# Antibody substitutions against a LuxR-type HTH domain

The target was an HTH luxR-type domain-containing protein from Bacteroidota, possibly just one domain of it.

Target sequence: MNREKDVVPSIMGIDTQDIKMIELIAEGRTYSEISEELKVKPSKVETLRKLLISKTRTRNTASLVSFAYRYGLLKV

Starting antibody Fv, with heavy (H:) and light (L:) chains each numbered sequentially: VH: EVQLQESGPGLVQPSQSLSITCTVSGFSLTDSWIHWVRQSPGKGLEWLGVINTLSETNYNAAFISRLSISKDNSKSQVFFKMNSLQTNDTAIYFCVRLDFAEWALVYWGQGTLVTVSA VL: DVLMTQTPLSLPVSLGDQASISCRSSQTVQNRDGVSYLEWYLQKPGQSPKLLIYKASNRFSGVPDRFSGSGSGTDFTLKISRVEAADLGVYYCFQNFQDPSTFGGGTKLEIK

Predicted starting complex, target first:
Amino acid sequence: MNREKDVVPSIMGIDTQDIKMIELIAEGRTYSEISEELKVKPSKVETLRKLLISKTRTRNTASLVSFAYRYGLLKV
Amino acid sequence: EVQLQESGPGLVQPSQSLSITCTVSGFSLTDSWIHWVRQSPGKGLEWLGVINTLSETNYNAAFISRLSISKDNSKSQVFFKMNSLQTNDTAIYFCVRLDFAEWALVYWGQGTLVTVSA
Amino acid sequence: DVLMTQTPLSLPVSLGDQASISCRSSQTVQNRDGVSYLEWYLQKPGQSPKLLIYKASNRFSGVPDRFSGSGSGTDFTLKISRVEAADLGVYYCFQNFQDPSTFGGGTKLEIK
Repeated sequence: MNREKDVVPSIMGIDTQDIKMIELIAEGRTYSEISEELKVKPSKVETLRKLLISKTRTRNTASLVSFAYRYGLLKV
Repeated sequence: EVQLQESGPGLVQPSQSLSITCTVSGFSLTDSWIHWVRQSPGKGLEWLGVINTLSETNYNAAFISRLSISKDNSKSQVFFKMNSLQTNDTAIYFCVRLDFAEWALVYWGQGTLVTVSA
Repeated sequence: DVLMTQTPLSLPVSLGDQASISCRSSQTVQNRDGVSYLEWYLQKPGQSPKLLIYKASNRFSGVPDRFSGSGSGTDFTLKISRVEAADLGVYYCFQNFQDPSTFGGGTKLEIK
């Protein structure tokens, strides 16, 4: 990953776990699958999703995924 | 074979601290969450807290002021410490491994009885 | 905290009877996909609790099919189709969705 693309996530406080969560969302994984993969308590998945939406100043999961591709957090 | 075994003091006097060691085998603490649960006549089963794969802890709010959980991955040991015991802390204390596939408390130790008596 | 209310507290049965135990939570234990993180445990005298059911309706490995869990959200039921002597003990429901995770008060399944 290009270091220039990492600046935006770092400024917004987006870490590698956050990027993994966005990747799982983009893959269409369920909340239960996300909690298992990230090893976080099931109720925390929704909290983390809302926090990511807030951090990225996006409006929903669709725009969060679009944001991630636009800024190179996920690649095509 | 997955095993957990608690080792505690048995008898504790009021206002003293409780220390319990959970020794595990058949799995790595780097891949597991370890929960602590107690069982008492007055309150039945109570969840006390958890230590995750990264040694981060989360405690039941009723116990957070006096509870500390830590671990040593290389020794396969989890440490439970609770301060300021009173007689209503008399209970069987369990360490329990969460299994991620079920997201459930699958593997329980046998428990160790702790009696708080003057 | 999520309060877990079990009924009945005591359930006397004859061997071979069907048994039904209720568990209600004060808040939802269901995620946005509709998965309820509700577990059932059996504790026999002198033993640690053993997992029977996870995610409301899934039997844990080795649990006989006479045990079934049902329900979602806040209202859950454990049924035993034909009670055997090995099934006697105390049944607990447990929510593992919200912090702190919380147990129900228990239901003692015992012989009449």

Every structure and outcome here was computed, and none was measured.

## Design 1: L:Tyr37

With phenylalanine in place of L:Tyr37, predicted binding was far worse than that of the running best, still the starting antibody. This CDR-L1 tyrosine had hydrogen-bonded to the target's Ser32 and rested against its Pro42. Phenylalanine keeps the ring but lacks the hydroxyl, so that polar group probably mattered here, though the variant gave no reliable pose to confirm it.

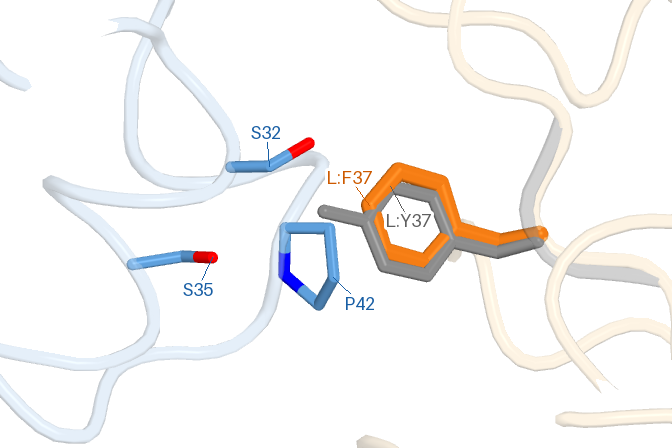
Phenylalanine (orange) in place of L:Tyr37 (gray), laid onto the earlier pose beside target Ser32, Ser35 and Pro42 (blue). These views use one predicted model apiece and draw its polar contacts as dashes; the text goes by what most predictions agree on, which may be fewer bonds.

## Design 2: L:Phe97 and L:Gln98

The variant with tyrosine in place of L:Phe97 and alanine in place of L:Gln98 showed a gain in predicted affinity and became the running best. In CDR-L3, the tyrosine kept phenylalanine's packing on target Pro42 and Ser43 and its backbone hydrogen bonds to Ser43. Alanine, like glutamine, only grazed target Lys41 and Ser43.

Elsewhere, L:Arg32 gained packing on target Arg49, while H:Trp103 lost it on Lys39 and Lys41. These shifts did not clearly explain the gain, and neither substitution could be credited alone.

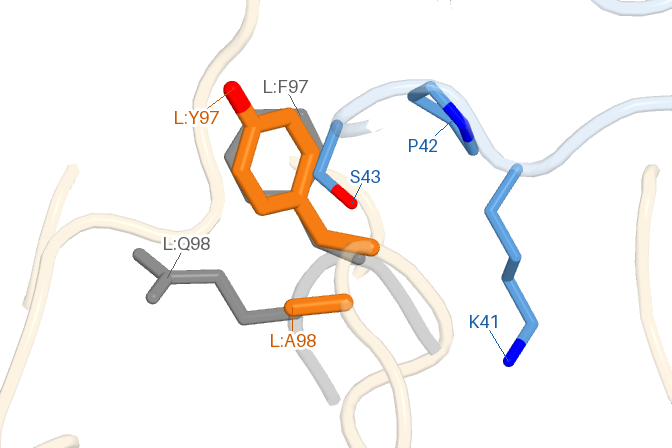
Tyrosine in place of L:Phe97 and alanine in place of L:Gln98, with target Lys41, Pro42 and Ser43.

## Design 3: H:Trp103

Introducing tyrosine in place of H:Trp103 sharply lowered predicted binding. The CDR-H3 tryptophan had lain across target Ser35, Glu36, Val40 and Pro42. The variant could not be placed with confidence, but a smaller, more polar ring plausibly covered this patch less well than the broad indole.

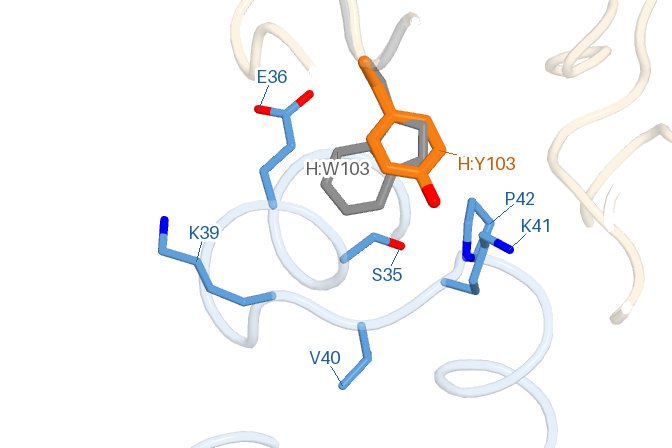
Tyrosine in place of H:Trp103, laid onto the earlier pose near target Ser35, Glu36, Val40 and Pro42.

## Design 4: L:Asn96 and L:Ser101

Once lysine was in place of L:Asn96 and threonine in place of L:Ser101, predicted affinity was much lower. The asparagine had sat at the fringe of target Lys41 and Pro42, and the serine had hydrogen-bonded to Lys41. No dependable pose emerged. A new positive charge may have repelled Lys41, or threonine's methyl group may have crowded the hydrogen bond.

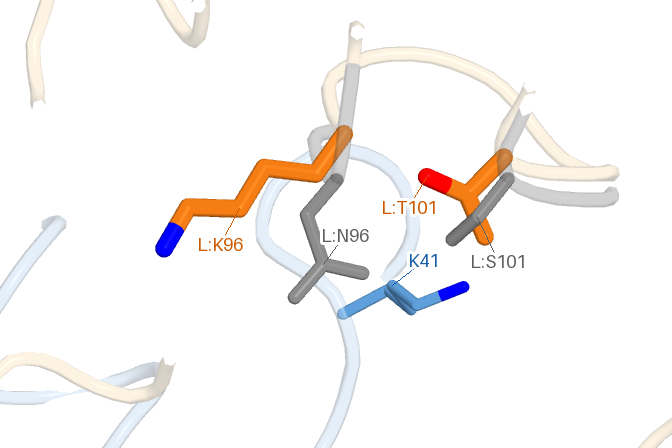
Lysine in place of L:Asn96 and threonine in place of L:Ser101, laid onto the earlier pose beside target Lys41.

## Design 5: L:Asp99

Histidine in place of L:Asp99 was a large loss for predicted binding. This CDR-L3 aspartate had packed against target Lys41 and formed a salt bridge with it. Histidine is bulkier and mostly neutral, so losing the charge pair was a likely cause, although the variant's pose was uncertain.

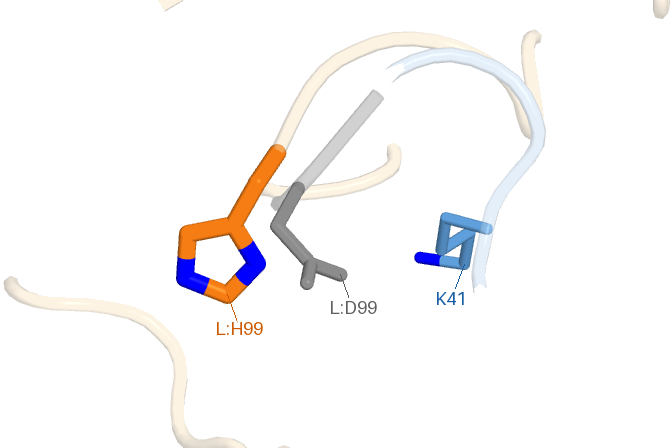
Histidine in place of L:Asp99, laid onto the earlier pose beside target Lys41.

## Design 6: L:Arg32 and L:Asn96

With tyrosine in place of L:Arg32 and phenylalanine in place of L:Asn96, expected affinity decreased steeply. The CDR-L1 arginine had touched target Tyr31, Glu46 and Arg49, forming a salt bridge with Glu46 but sitting near the like charge of Arg49. Tyrosine could not make that bridge, and phenylalanine added bulk near target Lys41 and Pro42. Without a trustworthy pose, the cause stayed open.

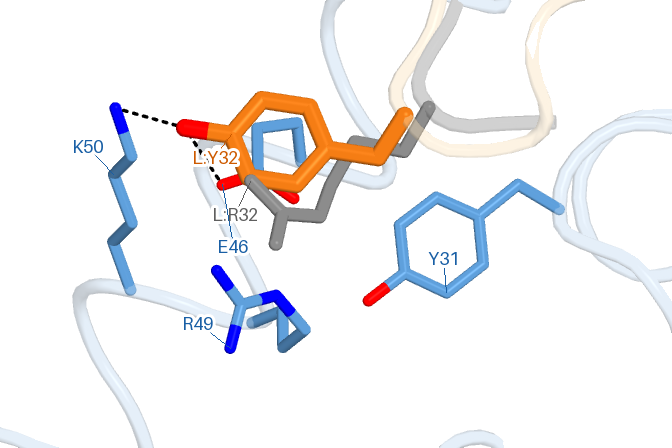
Tyrosine in place of L:Arg32, with target Tyr31, Glu46, Arg49 and Lys50.

## Design 7: L:Arg32

Predicted binding with alanine in place of L:Arg32 was worse than that of the running best, and the pose was unresolved. Alanine removed both the charge and most of the side chain that had reached target Tyr31, Glu46 and Arg49. Lost packing or altered loop shape could have explained this as readily as the missing salt bridge.

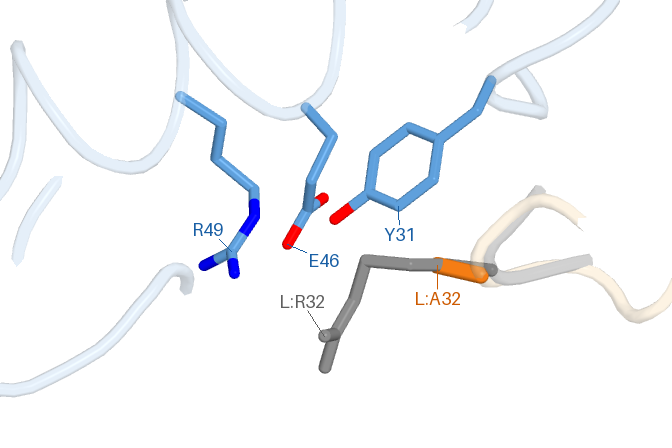
Alanine in place of L:Arg32, with target Tyr31, Glu46 and Arg49.

## Design 8: L:Asn31 and L:Tyr37

The variant with glutamine in place of L:Asn31 and serine in place of L:Tyr37 showed a heavy loss in predicted affinity. Both original CDR-L1 residues had hydrogen-bonded to target Ser32. Glutamine extends the amide outward, while serine has neither tyrosine's reach nor its ring to cover target Pro42. Either might have hurt, and no convincing pose distinguished them.

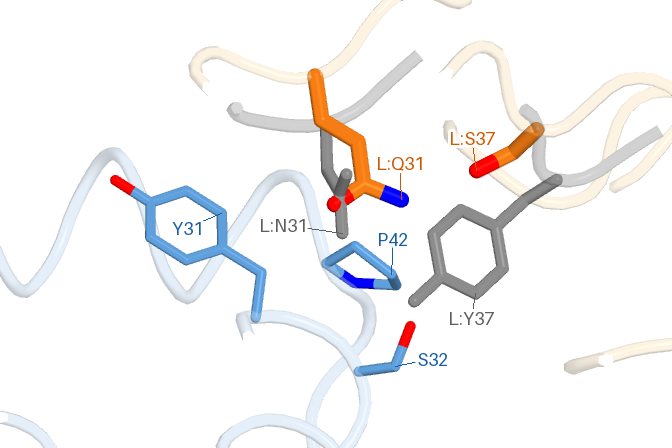
Glutamine in place of L:Asn31 and serine in place of L:Tyr37, with target Tyr31, Ser32 and Pro42.

## Design 9: L:Tyr37 and L:Asn96

Introducing arginine in place of L:Tyr37 and leucine in place of L:Asn96 greatly lowered predicted binding. Arginine put a flexible, charged chain where a ring had met target Ser32 and Pro42, and leucine put a nonpolar group near the charged Lys41. Both seemed poor chemical matches, but the model left the complex ill-defined.

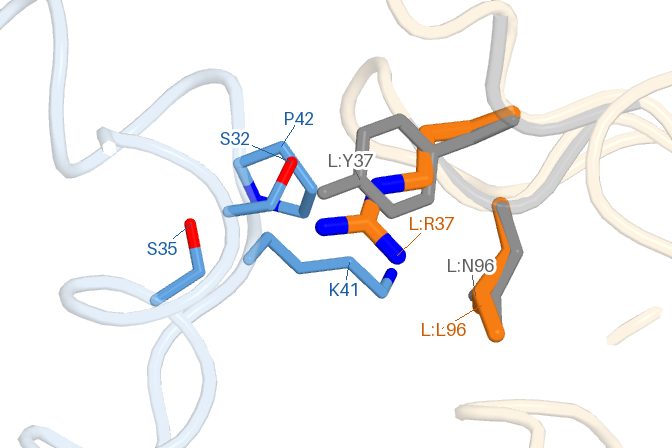
Arginine in place of L:Tyr37 and leucine in place of L:Asn96, laid onto the earlier pose near target Ser32, Lys41 and Pro42.

## Design 10: H:Thr53 and L:Asp99

Once isoleucine was in place of H:Thr53 and glycine in place of L:Asp99, computed affinity was far lower, with no credible pose. The CDR-H2 threonine had only brushed target Lys39, whereas the aspartate had formed the salt bridge to Lys41. Losing that bridge fitted design 5, though isoleucine may also have contributed.

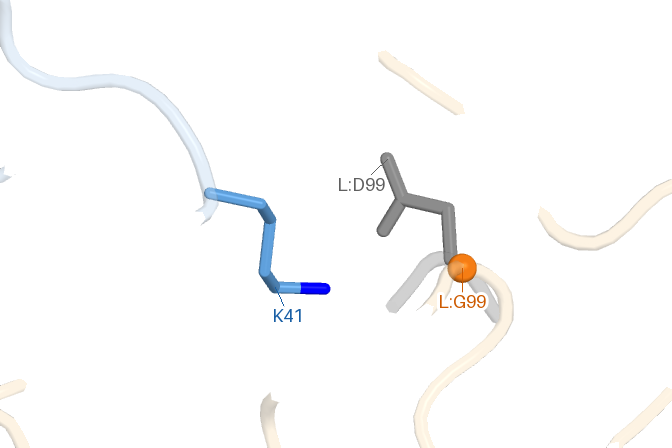
Glycine in place of L:Asp99, laid onto the earlier pose beside target Lys41.

## Design 11: L:Asn31 and L:Tyr97

Histidine in place of both L:Asn31 and L:Tyr97 was a major loss for predicted binding. The asparagine had hydrogen-bonded to target Ser32, and the tyrosine had covered Pro42 and Ser43. Because L:Tyr97 made its hydrogen bonds through the backbone, histidine could in principle have kept them. Poorer packing or a disturbed Ser32 contact was possible, but the pose was too doubtful to tell.

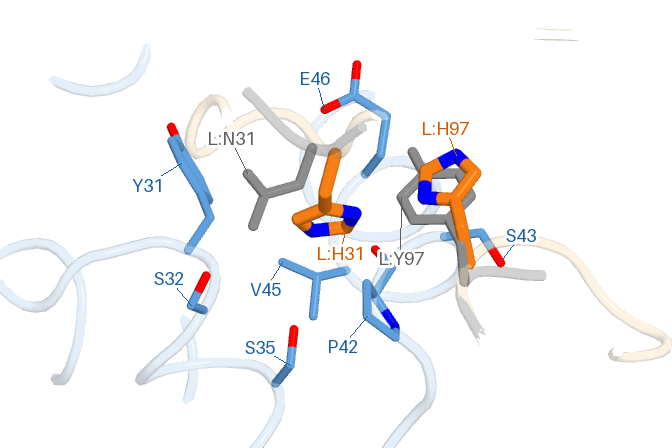
Histidine in place of L:Asn31 and L:Tyr97, laid onto the earlier pose near target Tyr31, Ser32, Pro42 and Ser43.

## Design 12: L:Asn31 and L:Arg32

With aspartate in place of L:Asn31 and proline in place of L:Arg32, expected affinity increased, and this design became the running best. Aspartate gave up the hydrogen bond to target Ser32, and proline packed only on target Tyr31. The salt bridge to Glu46 disappeared, as did the like-charge encounter with Arg49.

H:Trp103 regained target Lys41 but left Glu36, H:Trp33 lost packing on Lys39, and L:Asp33 lost a hydrogen bond to the Ser32 backbone. Relief of repulsion alone seemed insufficient, since alanine had also removed the charge. Proline may have stiffened the loop favorably, but its effect could not be separated from aspartate's.

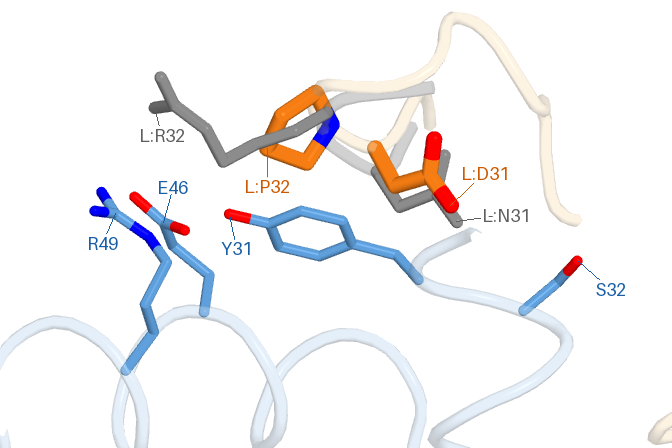
Aspartate in place of L:Asn31 and proline in place of L:Arg32, with target Tyr31, Ser32, Glu46 and Arg49.

## Design 13: L:Tyr37 and L:Asp99

Predicted binding with histidine in place of L:Tyr37 and leucine in place of L:Asp99 was worse than that of the running best. Histidine preserved the packing on target Pro42, by then the tyrosine's only clear contact. Leucine still lay against target Lys41 but could not form the salt bridge. That loss probably counted, despite new hydrogen bonds from H:Trp33 to the target's Lys39 backbone and from L:Asn96 to Lys41.

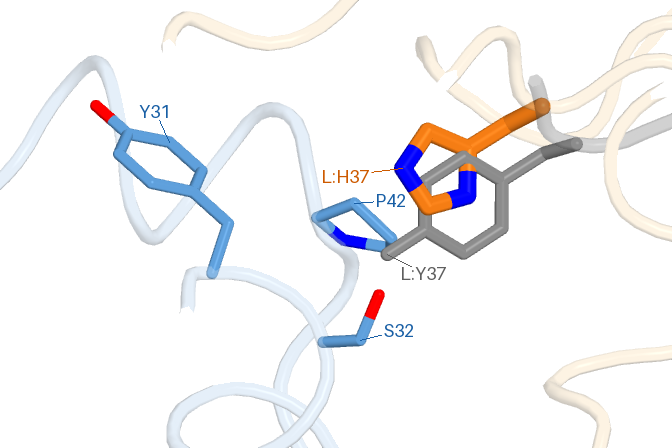
Histidine in place of L:Tyr37, with target Tyr31, Ser32 and Pro42.

## Design 14: L:Pro32

The variant with histidine in place of L:Pro32 showed essentially no change in predicted affinity, so proline stayed. Histidine kept the packing on target Tyr31 and also reached Glu46. The extra contact brought no evident benefit, and proline's rigidity was apparently not essential.

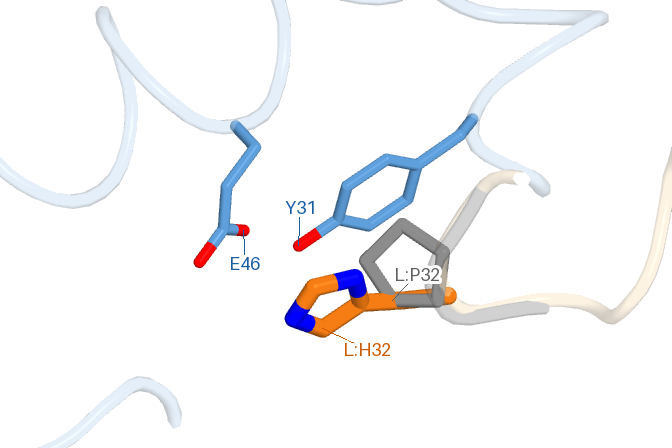
Histidine in place of L:Pro32, with target Tyr31 and Glu46.

## Design 15: L:Ser101

Introducing aspartate in place of L:Ser101 raised predicted binding and gave a new running best. Serine's hydrogen bond to target Lys41 became a salt bridge, so that lysine now met two CDR-L3 carboxylates, L:Asp99 and L:Asp101. H:Trp33 also gained a hydrogen bond to the target's Lys39 backbone. This single substitution earned the credit, most likely through better charge pairing.

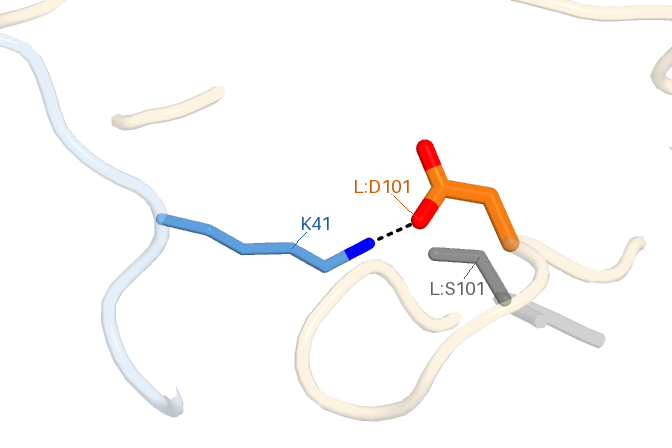
Aspartate in place of L:Ser101, with target Lys41.

## Design 16: H:Trp103 and L:Asn96

Once tyrosine was in place of H:Trp103 and histidine in place of L:Asn96, predicted affinity was much lower. Tryptophan had spanned target Lys39 through Pro42. Tyrosine kept only Pro42 of these, shifting toward Ser32 and Ser35 and hydrogen-bonding to the latter. Histidine stayed peripheral.

L:Asp31 gained packing on target Tyr31 and L:Tyr97 a backbone hydrogen bond with Ser43. However, H:Asp31 lost its salt bridge to target Lys39, and H:Trp33 lost its Lys39 hydrogen bond and Lys41 packing. Together with design 3, this suggested that tyrosine held the target's loop poorly, although histidine could have added to the loss.

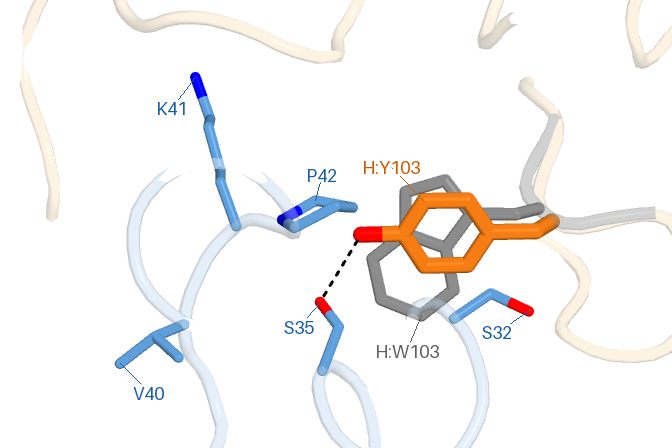
Tyrosine in place of H:Trp103, with the old binder laid onto the new pose near target Ser32, Ser35, Lys41 and Pro42.

## The final design and what the target wants

Design 15 was the best overall, carrying L:Asp31, L:Pro32, L:Tyr97, L:Ala98 and L:Asp101. Its predicted binding was far better than the starting antibody's, with moderate confidence in the modelled interface.

Final sequence: VH: EVQLQESGPGLVQPSQSLSITCTVSGFSLTDSWIHWVRQSPGKGLEWLGVINTLSETNYNAAFISRLSISKDNSKSQVFFKMNSLQTNDTAIYFCVRLDFAEWALVYWGQGTLVTVSA VL: DVLMTQTPLSLPVSLGDQASISCRSSQTVQDPDGVSYLEWYLQKPGQSPKLLIYKASNRFSGVPDRFSGSGSGTDFTLKISRVEAADLGVYYCFQNYADPDTFGGGTKLEIK

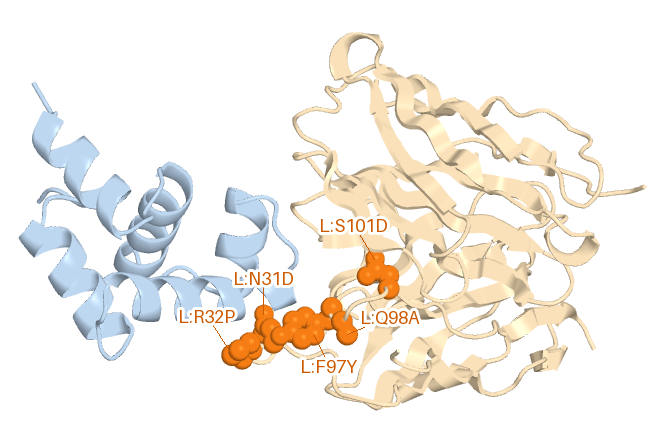
The final complex, with the target pale blue, the binder pale orange and side chains that differ from the start as orange spheres.

The predictions favored a binder centered on the target's Lys39–Lys41 loop and the adjoining Pro42 and Ser43. Acidic side chains suited the lysines, with L:Asp99 and L:Asp101 at Lys41 and H:Asp31 at Lys39. Aromatics supplied the packing: tryptophan at H:103 across the loop, H:Trp33 and H:Phe100 alongside it, and tyrosines at L:37 and L:97 against Pro42. Near target Tyr31, L:Asp33 provided packing and a hydrogen bond, while L:32 accepted proline or histidine in the presence of L:Asp31.

The predictions argued against removing the acid at L:99, shrinking H:Trp103 to tyrosine, or replacing L:Tyr37, even with phenylalanine. Every design that changed L:Asn96 also fared badly, but always alongside another substitution, so keeping that asparagine was only a tentative preference.